The target was a RelE/ParE family toxin from a type II toxin-antitoxin system of an Acidobacteriota bacterium. Its binding site lay across several strands and their neighbouring loops and helices.

Target sequence: MSYSLVYLPGAVRDLRKLPEDVAERARRGLERLARDPELGNRLAELLAGFWSYRVGDYRIMYQLRRRELLVLVVMIGHRRAIYERARGPRVSQANLSGSHARPSSPGGAM

Starting 79-residue minibinder: NLLKAFFARVYFYLFQKKGEEEAKKITKKLTKYLKKLKEEGIIEDEEEAIEKVSEMLKEKYGIPEEDLEELKKEAEEFQ

Predicted complex (target, then binder):
Amino acid sequence: MSYSLVYLPGAVRDLRKLPEDVAERARRGLERLARDPELGNRLAELLAGFWSYRVGDYRIMYQLRRRELLVLVVMIGHRRAIYERARGPRVSQANLSGSHARPSSPGGAM
Amino acid sequence: NLLKAFFARVYFYLFQKKGEEEAKKITKKLTKYLKKLKEEGIIEDEEEAIEKVSEMLKEKYGIPEEDLEELKKEAEEFQ
Repeated sequence: MSYSLVYLPGAVRDLRKLPEDVAERARRGLERLARDPELGNRLAELLAGFWSYRVGDYRIMYQLRRRELLVLVVMIGHRRAIYERARGPRVSQANLSGSHARPSSPGGAM
Repeated sequence: NLLKAFFARVYFYLFQKKGEEEAKKITKKLTKYLKKLKEEGIIEDEEEAIEKVSEMLKEKYGIPEEDLEELKKEAEEFQ
């Protein structure tokens, strides 16, 4: 028995912003979640009922609604804050002047 | 219900702004805070809990009041 995927508007925007290679992996992950929504990790305590599925450094966060057979996709986000990603592995300098998400992945062309 | 929906919206907000590690850390602290308030009889229902968490997010973590109001609205729609 397969679950239906439902996307909050924010999640649709998140998916569109992903680097192409990550977006493809995310779509395949979502197909797997529709067949087996418990493949992700449960969030605990007051976040019970929400789940997180790992796609590299990204997380697909969703609510599992078993009665309706729905996987409600809430957001897809990078596990690090944007400023941390923009700085990369380089150390130290506190440059806070508006690093933004890169439009294309440096390694995604192949 | 409403408290869980609100907590989820807070978690997603913190995730986007501060990343996964900070979002988990802060929401764990908020959970402990609410548990203490409940044990002390300071809060008795979900609305009181949401207001106490909102106050702490504003005062300790500097979240703008406008953002907190939006999170409350989203939680109501989400549940």

The binder's first helix lay against target Leu46, Leu47, Phe50, Met61 and Met75, with further contacts from its second and fourth helices. Each round edited the incumbent, the best design so far. All structures and binding effects came from computation, and none was measured.

## Round 1

Under F7V, A8F and K17S, interaction with the target was predicted to be disfavoured. Binder Phe8 reached beyond target Phe50 to Leu47, Met61 and Val74, while Val7 and Ser17 kept their predecessors' partners. The pose shifted, and binder Phe12 lost target Phe50. Crowding by the new ring was plausible, but no edit was isolated. The start remained the incumbent.

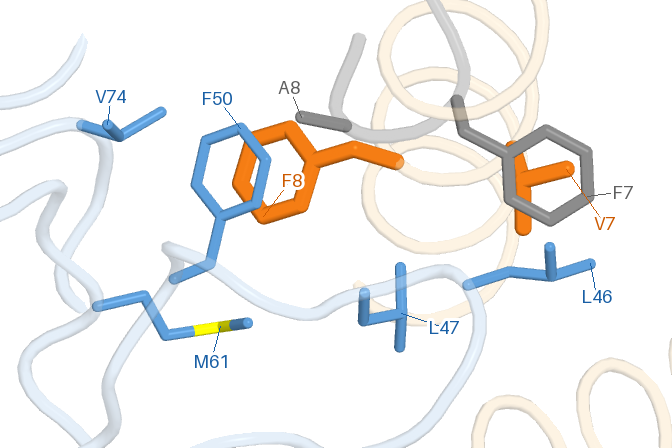
A8F and F7V, with old side chains in gray and new in orange, beside target Leu46, Leu47, Phe50, Met61 and Val74 in blue. Here and below, any dashes link polar atoms that lie close in one sampled model; the description keeps to bonds found in a majority of the models.

## Round 2

Once R9Q was made, the binder was expected to grip more tightly, and it became the incumbent. In the first helix, Arg9 had grazed target Leu8 and Val74; Gln9 grazed Pro106 and Gly107 instead. Such faint contacts did not explain the gain.

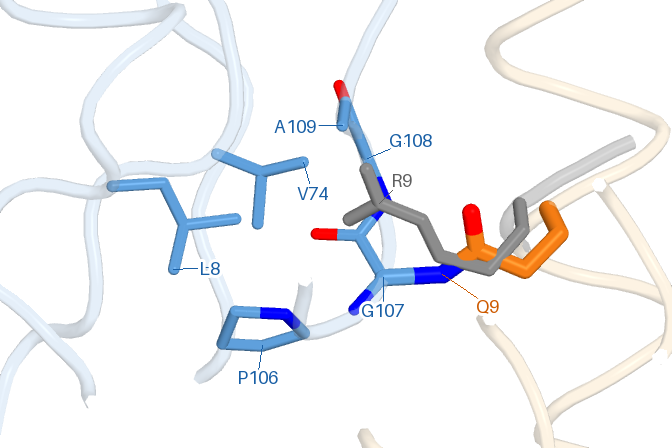
R9Q with target Leu8, Val74, Pro106 and Gly107.

## Round 3

K18L, T27I and I43V together were predicted to be highly detrimental to binding and were dropped. Binder position 18 lost a light touch on target Ala81, position 27 still skimmed target Leu47, and binder loop position 43 had no lasting partner. The binder adopted a different pose, which these small changes did not account for.

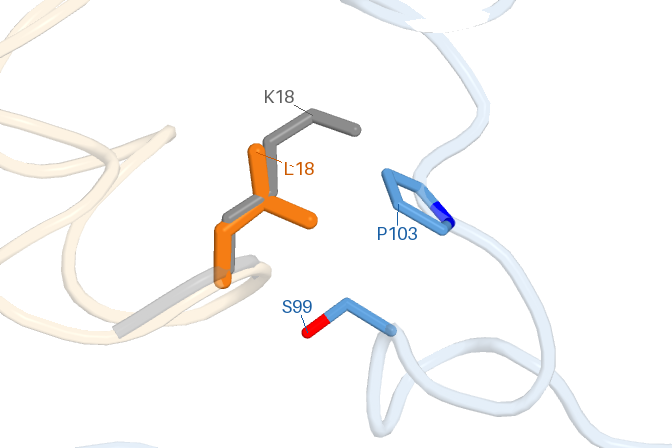
K18L near target Ser99 and Pro103, with the old binder laid onto the new pose.

## Round 4

With Q16E, the modelled interaction was strongly disfavoured, so the incumbent stayed. Binder Gln16 had only brushed target Met75, yet the variant could not be placed reliably. Glutamate resembles glutamine in size, suggesting that negative charge was the difficulty.

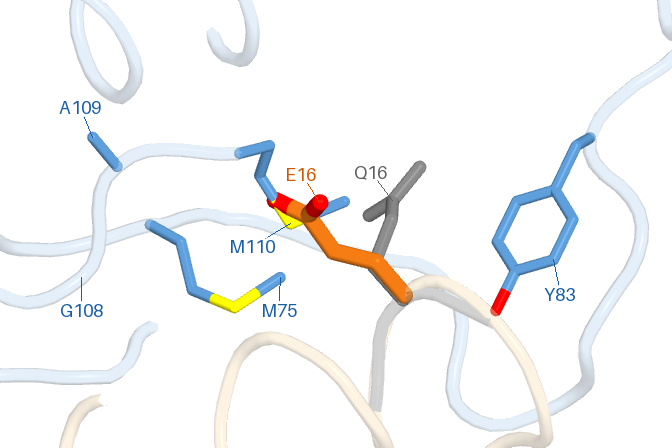
Q16E laid onto the earlier pose, near target Met75 and Tyr83.

## Round 5

After F7Y, the predicted grip was about as tight as the incumbent's, and Phe7 was retained. This first-helix ring had rested on target Leu46; tyrosine also reached Leu47. That target loop apparently tolerated a hydroxyl without rewarding it.

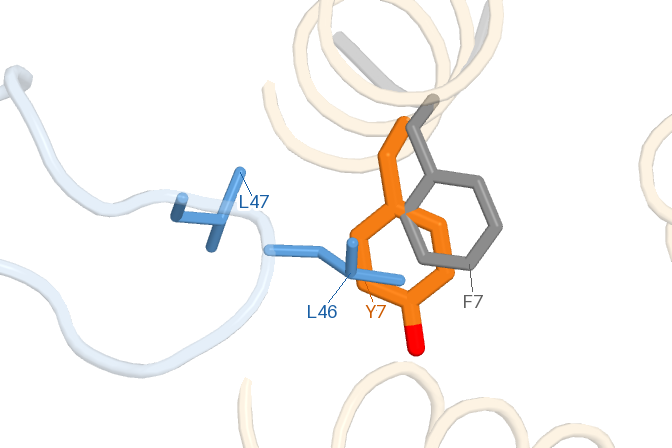
F7Y beside target Leu46 and Leu47.

## Round 6

F12M was computed to be detrimental to binding and was set aside. Binder Phe12 had covered target Phe50, Met61, Val74 and Met75. Methionine gave up Phe50 and Val74 and reached Gly77, while the pose shifted and other contacts rearranged. The broad ring probably helped seat this incumbent on the hydrophobic strands.

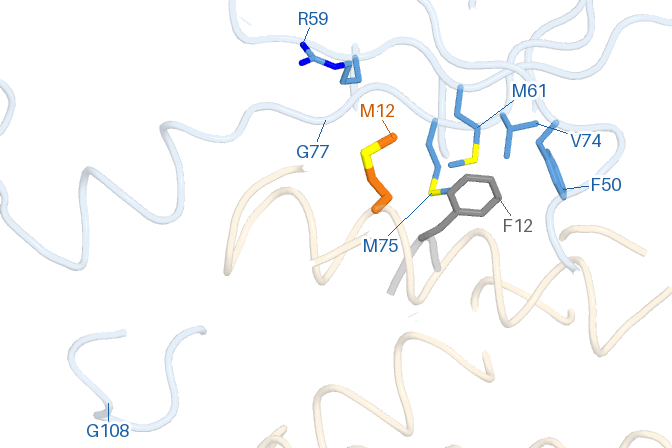
F12M among target Phe50, Met61, Val74, Met75 and Gly77.

## Round 7

Under E77V, predicted interaction was essentially unaffected, and the incumbent stood. Neither side chain at this fourth-helix position engaged the target consistently. A shift in pose brought binder Leu3 onto target Leu46, without evident benefit.

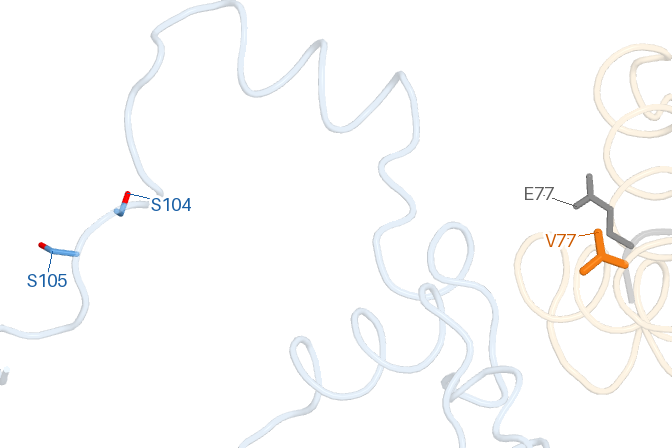
E77V with target Ser104 and Ser105.

## Round 8

Once K4I, Q16R and K18L were made, the binder was expected to hold the target more tightly, and all three were carried forward. Binder Lys4 had leaned on target Leu46, whereas Ile4 lay against Phe50. Binder Arg16 firmed up the contact with target Met75 and formed a salt bridge to Asp14. Binder Leu18 remained peripheral, and Thr31 gained target Leu46.

Both hydrophobic packing and charge pairing may have helped, though their shares could not be separated. The nearby target Asp14 also suggested repulsion as the trouble with Q16E.

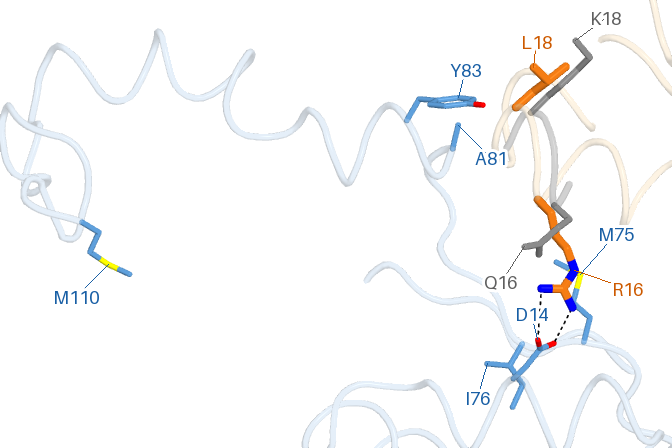
Q16R and K18L with target Asp14, Met75 and Ala81.

## Round 9

F7I, F15R and T31D were predicted to be severely detrimental and were discarded. No dependable pose emerged. Binder Phe15 had nestled among target Arg59, Met61, Met75 and Gly77 to Arg79, where arginine could meet like charges. Binder Asp31 could likewise repel target Glu45, and F7I removed a ring from target Leu46. Any of these might have contributed.

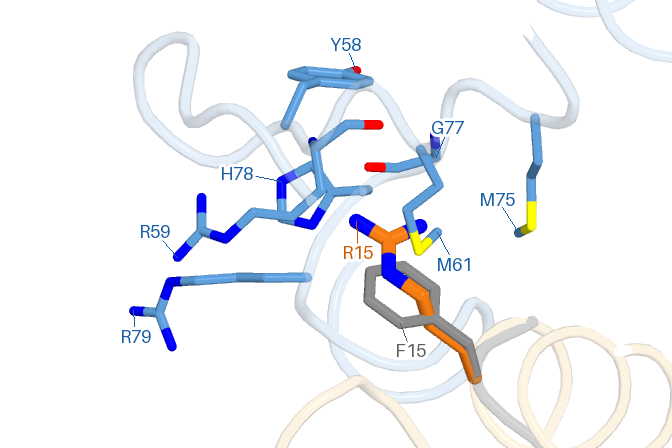
F15R laid onto the earlier pose, among target Arg59, Met61, Met75 and Arg79.

## Round 10

Under F12M, now on the updated incumbent, the modelled interaction was favoured, and the edit was kept. Binder Met12 lost target Phe50 but held Met61, Val74 and Met75. Binder Leu3 gained target Leu46, while binder Phe15 lost target Met61. Unlike in round 6, the binder had Ile4 covering target Phe50, which may have made the ring dispensable and let flexible methionine settle in.

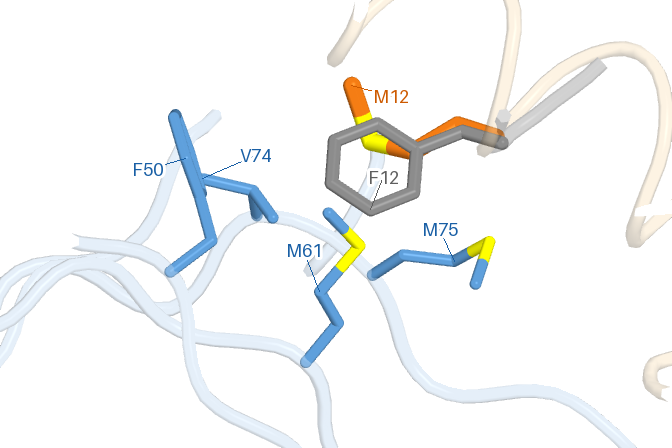
F12M with target Phe50, Met61, Val74 and Met75.

## Round 11

With F7V, Y11K and G19N, the expected grip was far looser, and the incumbent stayed. The variant had no trustworthy placement. Binder Tyr11 had lain on target Leu43, Leu47 and Met61, a greasy patch presumably ill suited to lysine. The binder's smaller side chain at 7 and lost loop glycine were possible causes too.

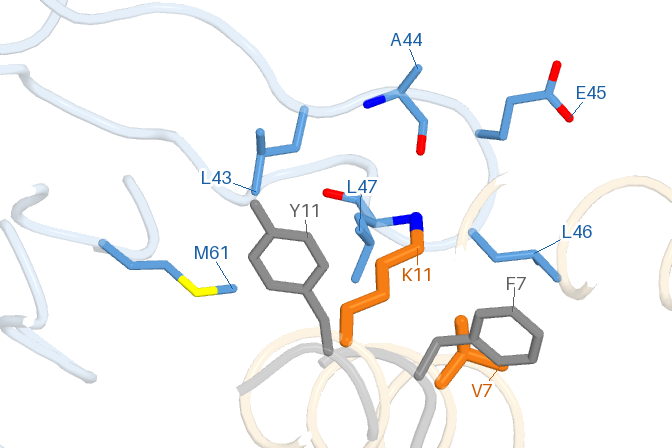
Y11K and F7V laid onto the earlier pose, beside target Leu43, Leu46, Leu47 and Met61.

## Round 12

G19I was computed to be very detrimental to binding and was rejected. Gly19, between the binder's first two helices, had skimmed target Arg79, Arg80 and Ala81. Isoleucine pressed against target Arg80 and Tyr83, and the pose shifted. Closer contact did not help, perhaps because the turn needed glycine's small size or backbone freedom.

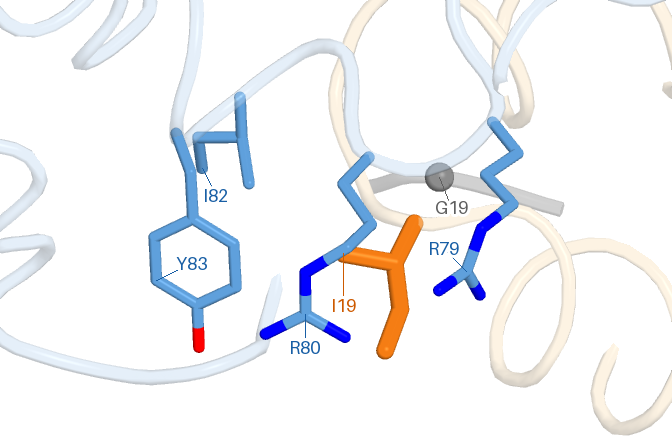
G19I near target Arg79, Arg80 and Tyr83, with the old binder laid onto the new pose.

## Round 13

Under I4V, G19L and F78I, predicted interaction was heavily disfavoured, and none was kept. The complex could not be modelled with confidence. Binder Phe78 had spanned target Leu8, Phe50, Gln63, Leu72 and Val74. Losing that ring may have mattered, but the binder also lost its loop glycine and some bulk facing target Leu46 and Phe50.

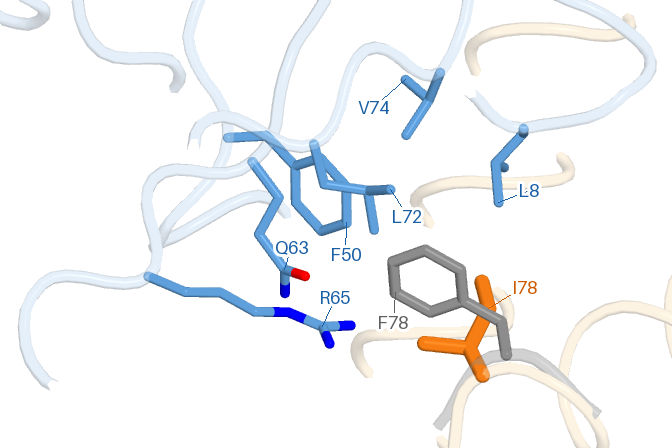
F78I laid onto the earlier pose, among target Leu8, Phe50, Gln63, Leu72 and Val74.

## Round 14

Once I4D was made, the binder was predicted to grip more loosely, so Ile4 stayed. Isoleucine had covered target Leu46 and Phe50; aspartate merely brushed Leu46. A short, charged side chain seemed a poor match for that nonpolar surface.

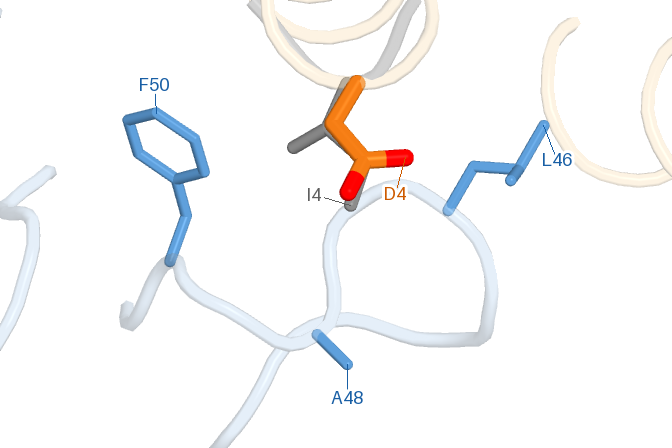
I4D beside target Leu46, Ala48 and Phe50.

## Round 15

F78Y was expected to be strongly detrimental and was not adopted. The fourth-helix ring exchanged its broad packing for a hydrogen bond to target Gln63. In the shifted pose, binder Leu18 and Glu20 gained hydrogen bonds, but binder Ile4 lost target Phe50, and binder Phe15 lost target His78 and Arg79. Accommodating the hydroxyl probably displaced the binder.

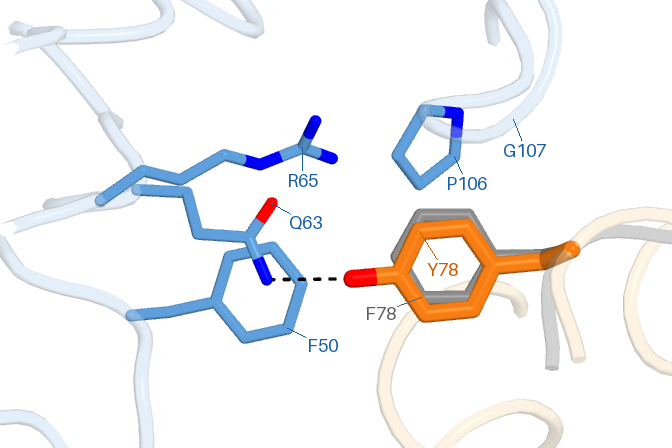
F78Y near target Phe50, Gln63 and Arg65, with the old binder laid onto the new pose.

## Round 16

With I4V, A8S and K17S, the computed interaction was greatly disfavoured, leaving the incumbent in place. Binder Val4 kept target Leu46 but lost Phe50, against which binder Ser8 now set a polar side chain. Binder position 17 remained marginal, and the pose shifted. Poorer hydrophobic cover of target Phe50 was one possible cause.

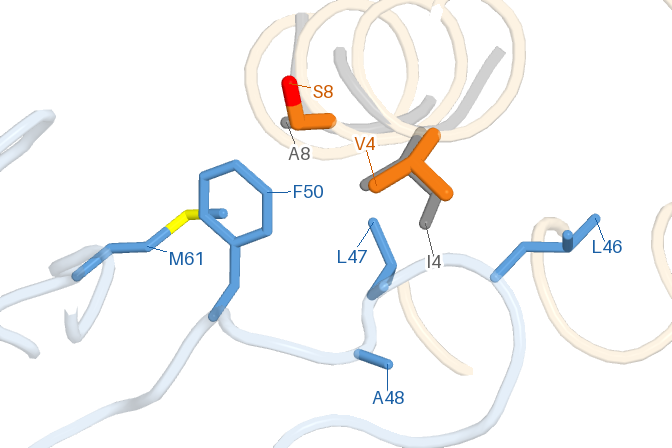
I4V and A8S with target Leu46, Leu47 and Phe50.

## Round 17

After F78D, the modelled grip was looser than the incumbent's, and Phe78 was retained. Aspartate made no lasting contact with the largely hydrophobic patch the ring had occupied, and the pose shifted. Lost packing fitted both this result and F78Y, although the contacts did not settle why tyrosine cost more.

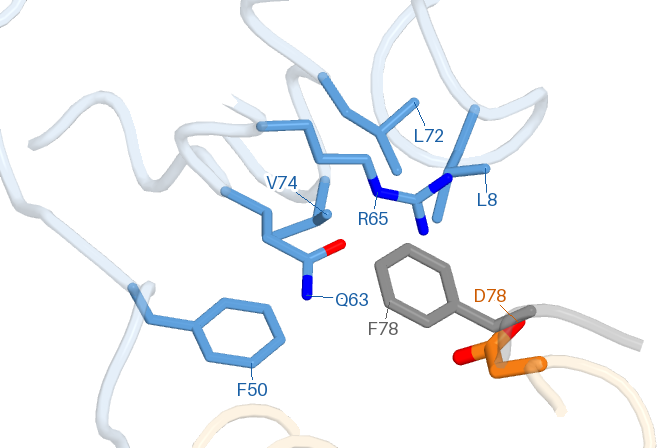
F78D with target Leu8, Phe50, Gln63, Leu72 and Val74.

## What the predictions favoured

The best design came from round 10 and carried K4I, R9Q, F12M, Q16R and K18L. It was predicted to bind far better than the start, with a confidently modelled interface.

Final sequence: NLLIAFFAQVYMYLFRKLGEEEAKKITKKLTKYLKKLKEEGIIEDEEEAIEKVSEMLKEKYGIPEEDLEELKKEAEEFQ

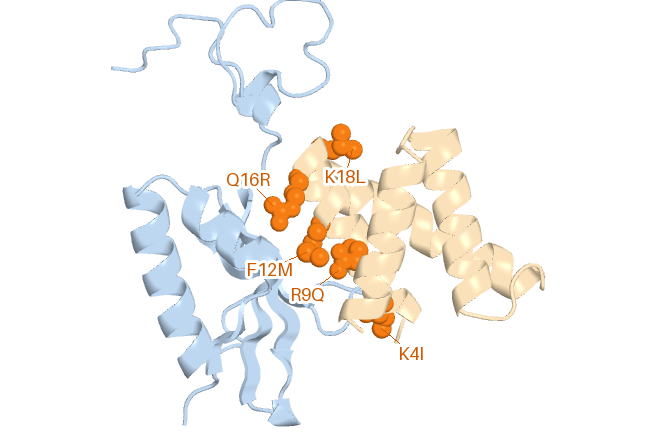
The final complex, with the target in pale blue, the binder in pale orange and side chains differing from the start as orange spheres.

The predictions favoured a hydrophobic face on the binder's first helix. Its Leu3, Ile4, Phe7 and Ala8 covered target Leu46 and Phe50, its Tyr11 met target Leu43, Leu47 and Met61, and its Phe15 lay by target Arg59, Met75 and Gly77 to Arg79. Binder position 7 accepted phenylalanine or tyrosine. At 12, methionine surpassed phenylalanine only after the round 8 edits.

Around that face, binder Phe78 supplied an unsubstituted ring against the target's strands, and binder Thr31 rested on target Glu45 and Leu46. Binder Arg16 and Glu20 paired with target Asp14 and Arg59, respectively, although Arg16 was never introduced alone and Glu20 was never edited.

On the binder, the predictions disfavoured acidic residues at 4, 16 and 78, tyrosine at 78, and bulk in place of Gly19. Less certainly, because the evidence came from combined edits, they also argued against positive charge at 11 or 15 and against replacing Ala8 with a large or polar side chain.